Redesigning a Nanobody Against a Burkholderia DUF2591 Protein

The target is a DUF2591 domain-containing protein from Burkholderia, and the binder is a nanobody, a single antibody domain that contacts its target mainly through three loops, CDR1, CDR2 and CDR3. Residues are numbered sequentially along each chain shown.

Target sequence: MQVRDLTGAPLDYRVAVAQGHDAPRADASGCTSIRAAGAAPAPFVPSTSWTDGGPIVERLPFAAFERGRGAWRAVLHRAVPAAGERCTFNQSGPTLRVAAIRTLVASTFGDDVPDLDMPRPR

Starting binder sequence: QVQLQESGGGSVQAGGSLKLSCAASGRTFSILFMGWFRQAPGQDREFVATIMRTGIAFYADSVKGRFTISRDNAKNTGYLQMNSLKPEDTAVYYCAAVRGGGNDYEDFYDYWGQGTQVTVSS

Co-folded model of the target and the binder:
């Protein structure tokens, strides 16, 4: 699946992995993860919540947020440790929050990710 | 959290080739950068190459065109293909990793292997 098409729990799951959360899971009910060693699993919804998304956006070196007609674009410069270089990544989304976390996901996994196997209740 | 184990070191004549491997275990989904450093006797440790989870690779000038870094995210293993080896490449080679979820914008490696000896004789 293309990162530009990620929404909801699939997007939140990839953000959890990119942030190094423990035991990230996604199903039809949403995404959960463990954010700190020893913590209990909790809902993780950065795609729809500034409580979860805001700290991520604030801590990362986003260079620009561009508002267009009906869309946002986020630009991230990621430093390459010990190499003295930077990489630039960008993605768009319907909100600044979605544009930002899609950009984080692309900077971590590339523009395409495997589809999630999301279990269904029986 | 993450443990790294190098293999593939050894002795080779100048102009020869070696392939180093770095097997990661533990919380390996959190590894954003996997890299190689080397240290010759009496010298400071120096950066050789690093590769992002995306597959984007970076090299020190001294090894560009001769060395190729790669990683297999499914196997949690990184590789350094070293071609056209020179006596100056003689060193202990260390695998190193940067995890996600911490200070993603800081330039340092959190995890290190024990090292593998590479000796290039003239």
């Amino acid at each position: 699946m293309q990162v530009r098409d990620l929404t909801g729990a699939p997007l939140d799951y990839r953000v959890a992995v990119a942030q190094g959360h423990d035991a990230p899971r996604a199903d039809a009910s949403g995404c959960t993860s463990i954010r700190a060693a020893g913590a209990a699993p909790a809902p993780f919804v950065p795609s729809t919540s500034w409580t979860d998304g805001g700290p991520i956006v604030e801590r990362l070196p986003f260079a620009a947020f561009e508002r267009g007609r009906g869309a946002w674009r986020a630009v991230l410069h990621r430093a390459v440790p010990a190499a003295g270089e930077r990489c630039t990544f960008n993605q768009s989304g319907p909100t600044l929050r979605v544009a930002a976390i899609r950009t984080l996901v692309a900077s971590t996994f590339g523009d395409d990710v495997p589809d999630l196997d999301m279990p269904r209740p029986r | 959290q993450v443990q790294l184990q190098e293999s593939g070191g050894g002795s080779v004549q100048a102009g020869g080739s070696l392939k180093l491997s770095c097997a990661a275990s533990g919380r390996t989904f959190s590894i954003l950068f996997m890299g190689w450093f080397r240290q010759a006797p009496g010298q400071d440790r120096e950066f050789v190459a690093t590769i992002m989870r995306t597959g984007i690779a970076f090299y020190a000038d001294s090894v560009k065109g001769r060395f190729t870094i790669s990683r297999d995210n499914a196997k949690n293993t990184g590789y350094l293909q070293m071609n056209s080896l020179k006596p100056e490449d003689t060193a202990v080679y260390y695998c190193a990793a940067v995890r996600g979820g911490g200070n993603d914008y800081e330039d340092f490696y959190d995890y290190w292997g024990q090292g593998t000896q590479v000796t290039v004789s003239s």

The structures of the complexes and the effects of mutations on binding are all computed predictions, not laboratory measurements.

The first variant combines F29L in CDR1 with F58L in CDR2. In the starting design, which serves as the template, F29 packs against target V17, and F58 lies against target V80, E85 and C87. The pair is computed to be strongly unfavorable, and the model no longer places the binder reliably on the target. Both mutations replace an aromatic ring with a smaller side chain, so lost contact area is a likely cause, though the two effects cannot be separated. The template stays as it was.

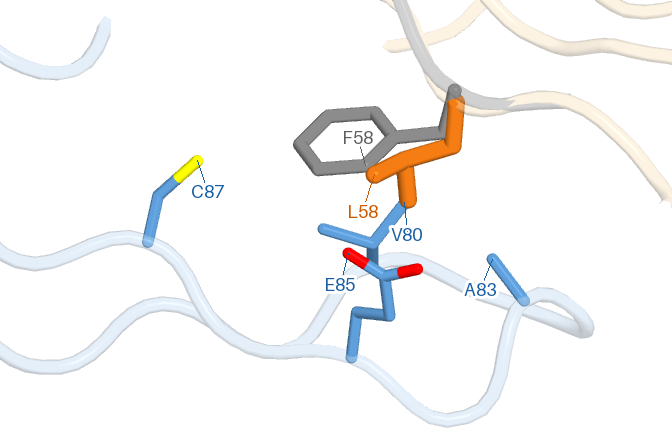
F58L near target V80, A83, E85 and C87, with the old side chain in gray, the new one in orange and the target's residues in blue. In every panel, a dashed line is a polar contact in that particular model; the text counts only contacts that most of the models share.

The next variant carries two CDR3 mutations, G100D and D107S. G100 makes only slight contact with target A18, Q19 and G20, while D107 packs against target P81. This combination is also computed to be strongly unfavorable, again without a dependable placement. It adds a negative charge at one position and removes one at the other, and either change could be responsible. Neither is kept.

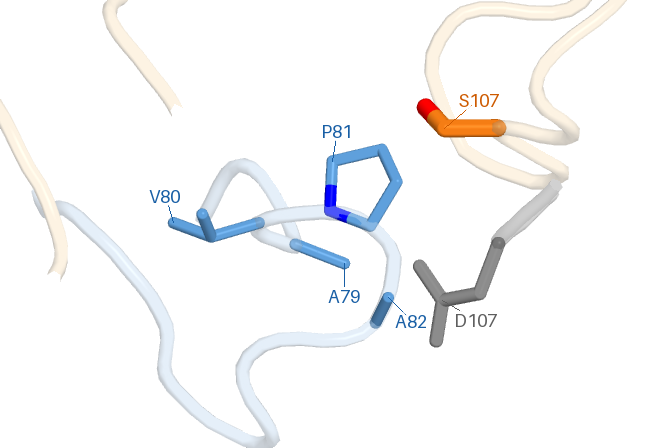
D107S near target A79, V80, P81 and A82, with the variant laid onto the template's pose.

M52I is a single mutation in CDR2. M52 packs against target F89, a strand residue. The mutation is computed to be unfavorable. I52 still reaches F89, but the binder shifts: I56 loses its own contact with F89, and Y105 loses target R59. New contacts also form, including one between L32 and target S107 and hydrogen bonds from R53 and D107 to the target's backbone at F109 and A82. The contacts alone do not clearly explain the result, and M52 is retained.

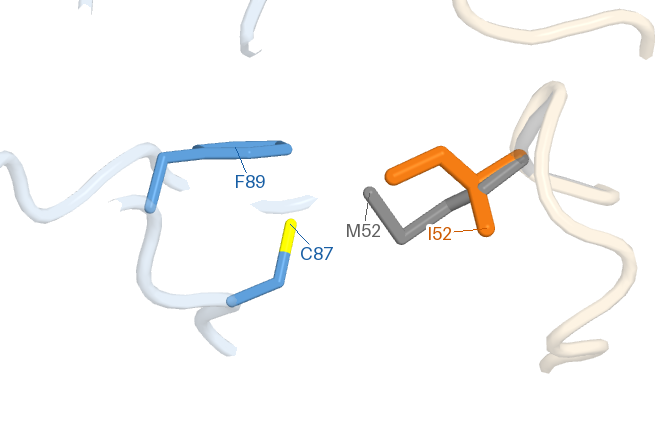
M52I near target C87 and F89, with the old binder laid onto the new pose.

The following variant joins F58W in CDR2 to G100V in CDR3. As before, F58 covers target V80, E85 and C87, and G100 lightly touches A18, Q19 and G20. The pair is computed to be favorable. W58 keeps all three of its predecessor's contacts, and V100 now packs against target A18 and T108. CDR3 also engages target R78, through the backbone of D104 and the side chain of Y105, although D107 gives up P81. Extra nonpolar surface at both positions probably helps, but the two contributions are not separated. Both mutations enter the template.

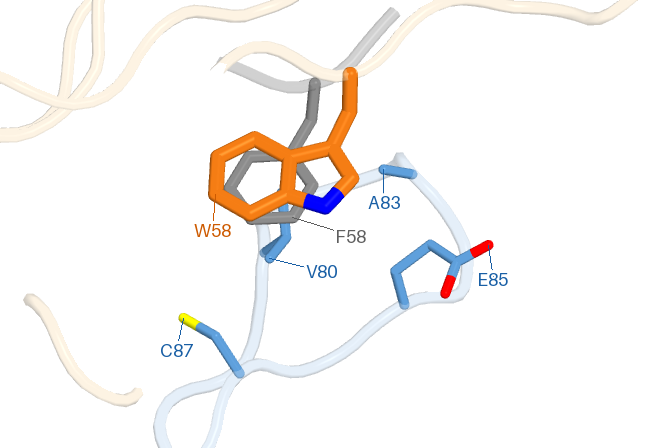
F58W near target V80, A83, E85 and C87.

D104L, in CDR3, is tested alone on this new template. D104 now forms a salt bridge with target R78, and its backbone hydrogen-bonds to the same residue. The mutation is computed to be strongly unfavorable, with no trustworthy placement. Leucine cannot pair with the positive charge of R78, which may account for the loss in this template. D104 stays.

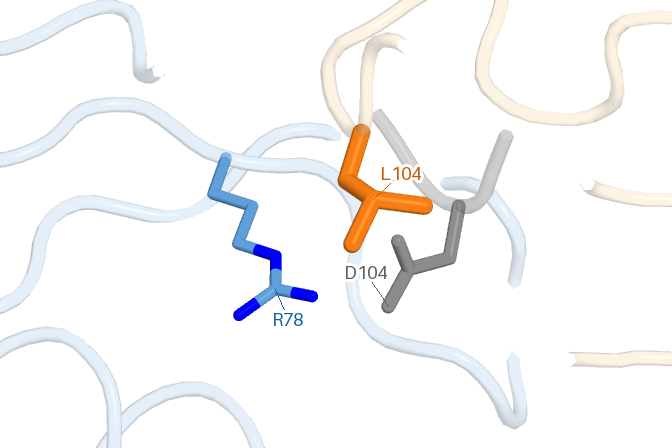
D104L near target R78.

Another variant changes V100Y and D104E together. V100 packs against target A18 and T108, and D104 holds R78 as just described. The result is computed to be strongly unfavorable, and the docking is again unreliable. Glutamate retains the negative charge, so charge loss cannot be the reason; the added size at either position may be harder to accommodate. The template is unchanged.

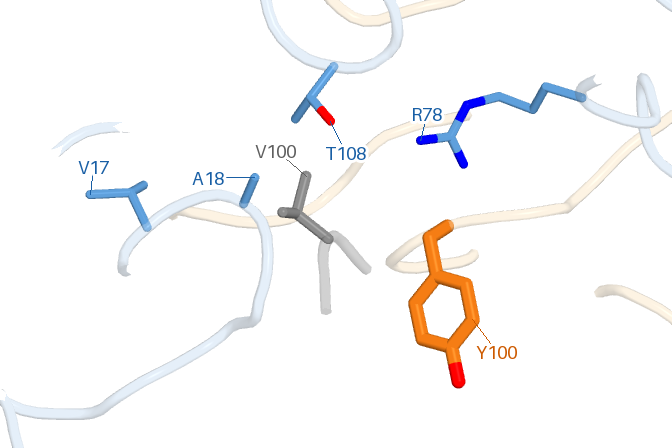
V100Y near target V17, A18, R78 and T108, with the variant laid onto the template's pose.

F108H and Y109N alter neighboring residues near the end of CDR3. F108 only grazes target P81, whereas Y109 packs against P81 and hydrogen-bonds to its backbone. Together the mutations are computed to be unfavorable. H108 grazes P81 much as F108 did, but N109 keeps only slight contact and loses the hydrogen bond. The smaller, non-aromatic asparagine probably covers P81 less well, though the contribution of F108H is not isolated. Neither mutation is adopted.

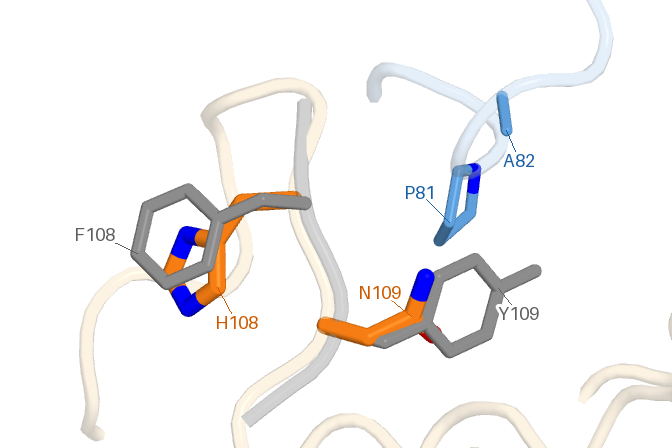
Y109N and F108H near target P81 and A82.

A triple variant combines M52H, R99G and D104L. M52 packs against target F89, R99 has no lasting target contact, and D104 pairs with R78. The set is computed to be strongly unfavorable, and the model finds no reliable placement. Loss of the charge pair with R78 is again a possible factor, but three simultaneous changes leave the cause open. The template remains in place.

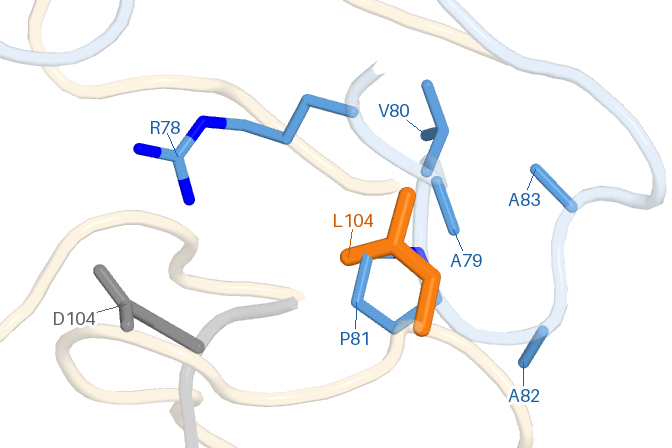
D104L near target R78, A79, V80, P81, A82 and A83, with the variant laid onto the template's pose.

Y105M replaces a CDR3 tyrosine that packs against target L60, P61, L76 and R78 and hydrogen-bonds to R78 and S107. It is computed to be neutral. M105 still packs against L60, P61 and R78, but the contact with L76 and both hydrogen bonds are gone. The nonpolar bulk that methionine retains may compensate for what is lost. With no gain to carry forward, Y105 stays.

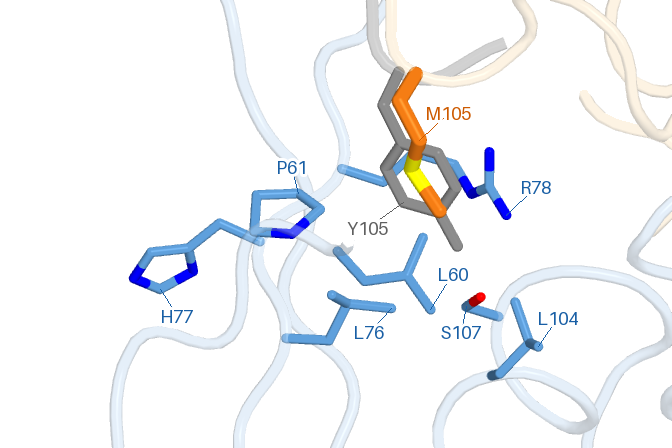
Y105M near target L60, P61, L76, H77, R78, L104 and S107.

The next pair is T50L in CDR2 and G101L in CDR3. T50 lightly touches target V80, and G101 lies lightly against A18, Q19 and G20. The variant is computed to be strongly unfavorable, with no dependable docking. Leucine is larger than the residue it replaces at both sites, so crowding is plausible, but the model does not show which site matters. Neither change is kept.

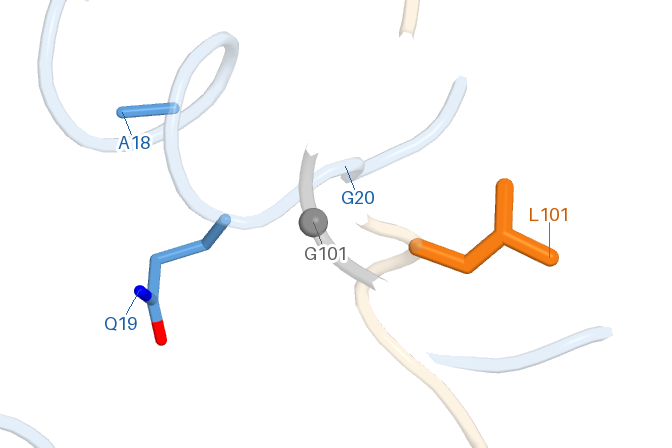
G101L near target A18, Q19 and G20, with the variant laid onto the template's pose.

R27K and D104T then affect two charged contacts: R27, in CDR1, forms a salt bridge with target D22, and D104 forms one with R78. The pair is computed to be unfavorable. K27 has no lasting target contact despite keeping its positive charge, while T104 hydrogen-bonds to R78 but, being uncharged, cannot form a salt bridge. That weaker pairing may contribute. The template does not change.

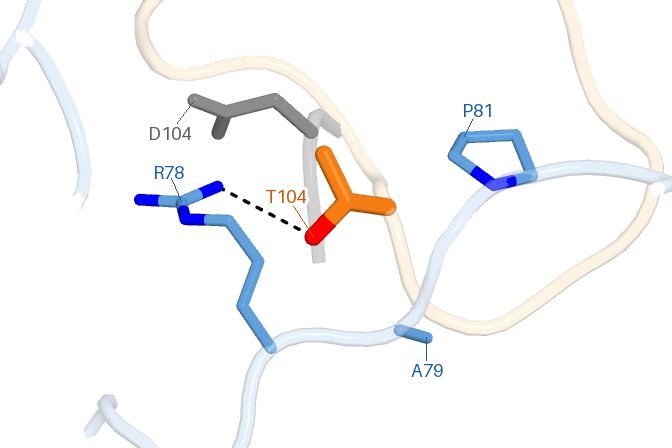
D104T near target R78, A79 and P81.

M52H is now tested alone. M52 still packs against target F89. The mutation is computed to be strongly unfavorable, and no reliable placement emerges. Histidine is more polar than methionine and may suit the aromatic F89 less well in this template. M52 remains.

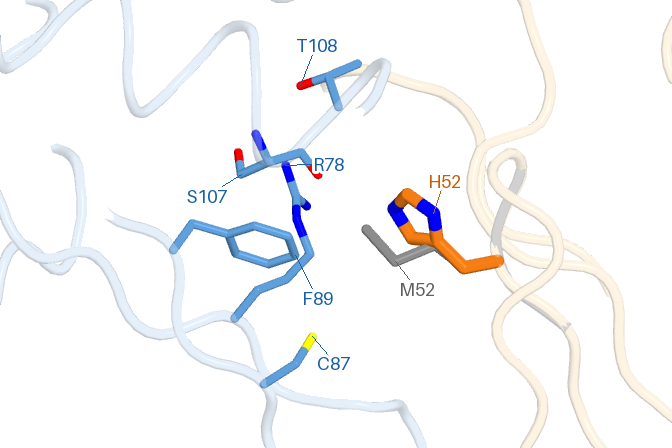
M52H near target R78, C87, F89, S107 and T108, with the variant laid onto the template's pose.

L32F in CDR1 is paired with T54S in CDR2. L32 packs against target R78 and T108, and T54 lightly touches F109 and G110. The variant is computed to be unfavorable. F32 holds both earlier contacts and adds S107, but S54 has no steady contact, F33 loses R78, and the backbone of D104 loses its hydrogen bond to R78. The larger ring at position 32 may disturb its neighbors, although T54S could also contribute. Both original residues stay.

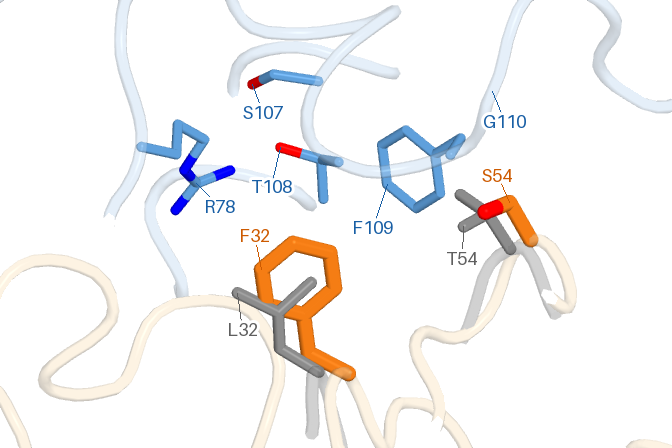
L32F and T54S near target R78, S107, T108, F109 and G110.

V98A trims a CDR3 side chain that lightly touches target P81. This single mutation is computed to be unfavorable. A98 still brushes P81, but D104 loses its backbone hydrogen bond to R78, and Y105 loses both its packing against R78 and its hydrogen bond to it. Alanine offers less nonpolar surface, which may leave this part of CDR3 less well supported. V98 is retained.

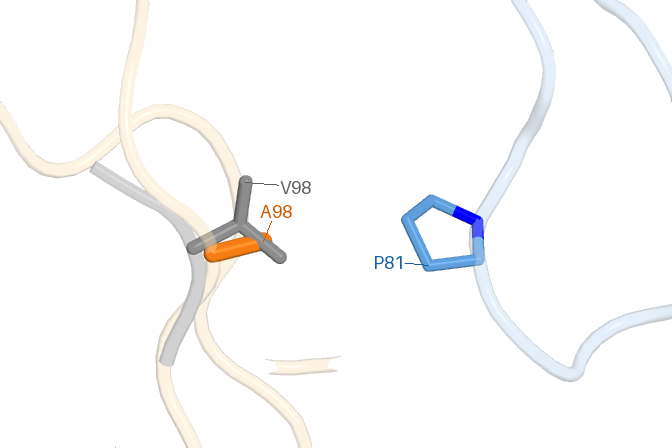
V98A near target P81.

R27M and F33W both fall in CDR1. R27 pairs with target D22, and F33 packs against R78, V80 and P81. Together they are computed to be strongly unfavorable. The binder shifts, M27 has no lasting contact, and W33 packs against V80 alone. L32 also loses R78, R53 loses F109, and the backbone of D104 loses R78. The bulkier tryptophan may fit poorly here, but the loss of the charge at position 27 is not ruled out. The template stands.

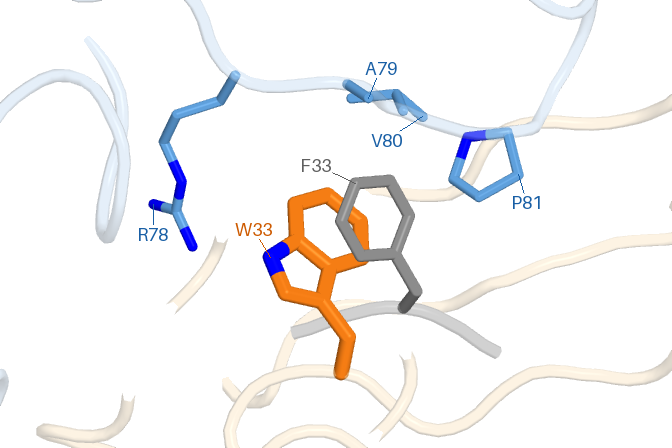
F33W near target R78, A79, V80 and P81.

G101F and D107L place two larger nonpolar residues in CDR3. G101 makes slight contact with target A18, Q19 and G20, and D107 hydrogen-bonds to the backbone of A82. The pair is computed to be unfavorable, even though F101 packs against Q19 and L60, L107 packs against P81, and F29, W58 and Y105 gain contacts. Against these gains, D104 loses both its salt bridge and its backbone hydrogen bond to R78, and F33 loses R78. The weakened hold on this charged residue may outweigh the new packing. Neither mutation is kept.

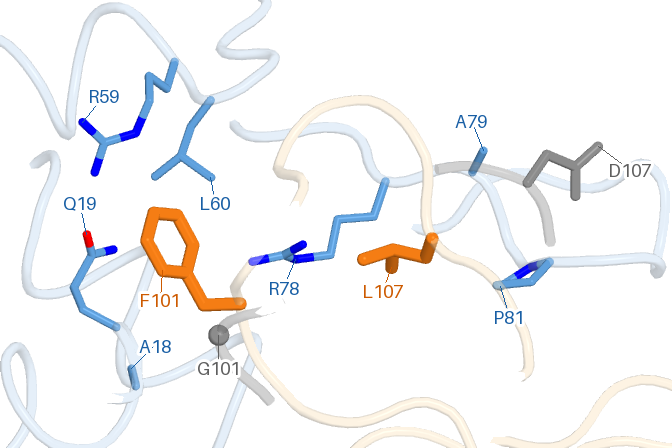
G101F and D107L near target A18, Q19, R59, L60, R78, A79 and P81.

Another triple variant combines F29W, M52H and D104L. In the current template F29 has no steady target contact, M52 packs against F89, and D104 pairs with R78. The set is computed to be favorable. W29 packs against V17. H52 packs against T108 and hydrogen-bonds to the backbone of S107. L104 packs against P61, L76 and R78, with a backbone-to-backbone hydrogen bond to A79, and D107 now forms a salt bridge with R78. That replacement charge may be why leucine is tolerated at position 104 here. M52H and D104L each fail alone, and they fail together alongside R99G, so their value appears to depend on context; F29W has not been tested alone. All three join F58W and G100V in the template.

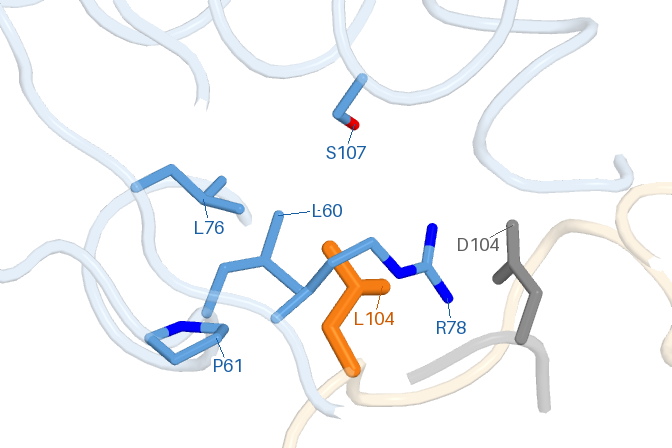
D104L near target L60, P61, L76, R78 and S107, with the old binder laid onto the new pose.

L32V is a single CDR1 mutation on this updated template, where L32 packs against target T108. It is computed to be favorable. V32 keeps that contact, H52 packs against F89 instead of T108, and Y105 gains a hydrogen bond to the backbone of R59. R27 loses its salt bridge with D22. The smaller side chain may let neighboring residues settle better, though the contacts do not prove it. L32V joins the template.

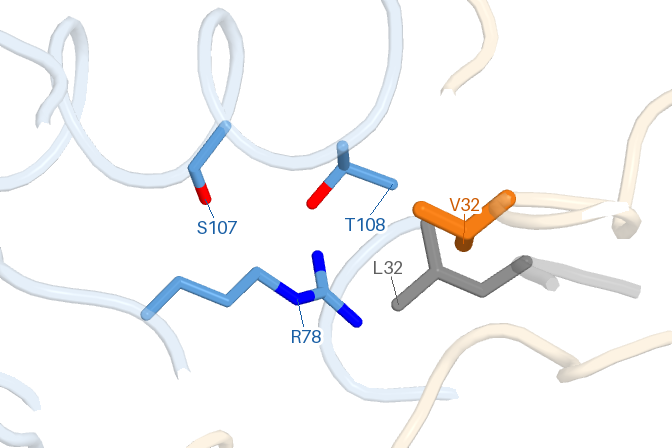
L32V near target R78, S107 and T108.

This last variant is the overall best. It carries F29W, L32V, M52H, F58W, G100V and D104L, and is computed to be strongly favorable relative to the starting design. Whether it binds in reality is unknown.

Final binder sequence: QVQLQESGGGSVQAGGSLKLSCAASGRTWSIVFMGWFRQAPGQDREFVATIHRTGIAWYADSVKGRFTISRDNAKNTGYLQMNSLKPEDTAVYYCAAVRVGGNLYEDFYDYWGQGTQVTVSS

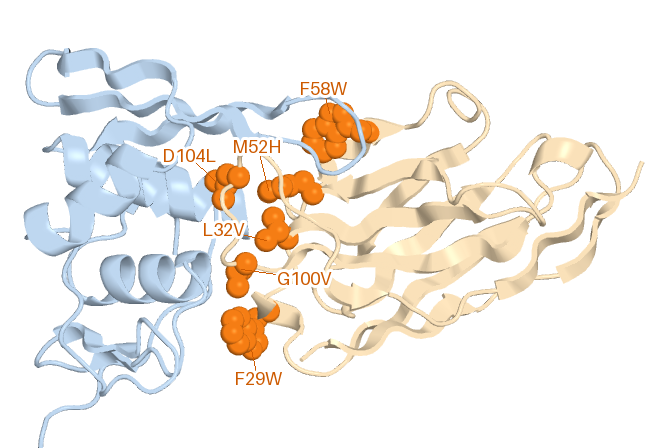
The whole final complex, with the target in pale blue, the binder in pale orange and the side chains that differ from the start shown as orange spheres.

For this target, the predictions favor broad nonpolar contact combined with a negative charge near R78. Position 58 calls for a large aromatic residue over V80, E85 and C87: tryptophan appears in a favorable pair and leucine in an unfavorable one. Tryptophan at position 29 can cover V17, though its own effect is not isolated. Position 32 favors compact valine over leucine, the clearest single gain, while position 98 favors valine over alanine. Phenylalanine at position 33 and tyrosine at position 109 are worth keeping, although their replacements were tested only in combination.

R78 wants an acidic partner. D104 supplies it in the earlier template and D107 in the final one, where L104 can pack instead. Position 52 is equally dependent on context: histidine is unfavorable alone but part of a favorable set. Position 105 tolerates methionine in the earlier template.

Near A18, valine at position 100 is the preferred choice, while aspartate and tyrosine there appear only in unfavorable pairs. Glycine is the safer choice at position 101, where both larger residues tested belong to unfavorable pairs. The predictions therefore advise against shrinking the aromatic contacts, adding bulk at position 101, or removing the acidic partner of R78 without providing another.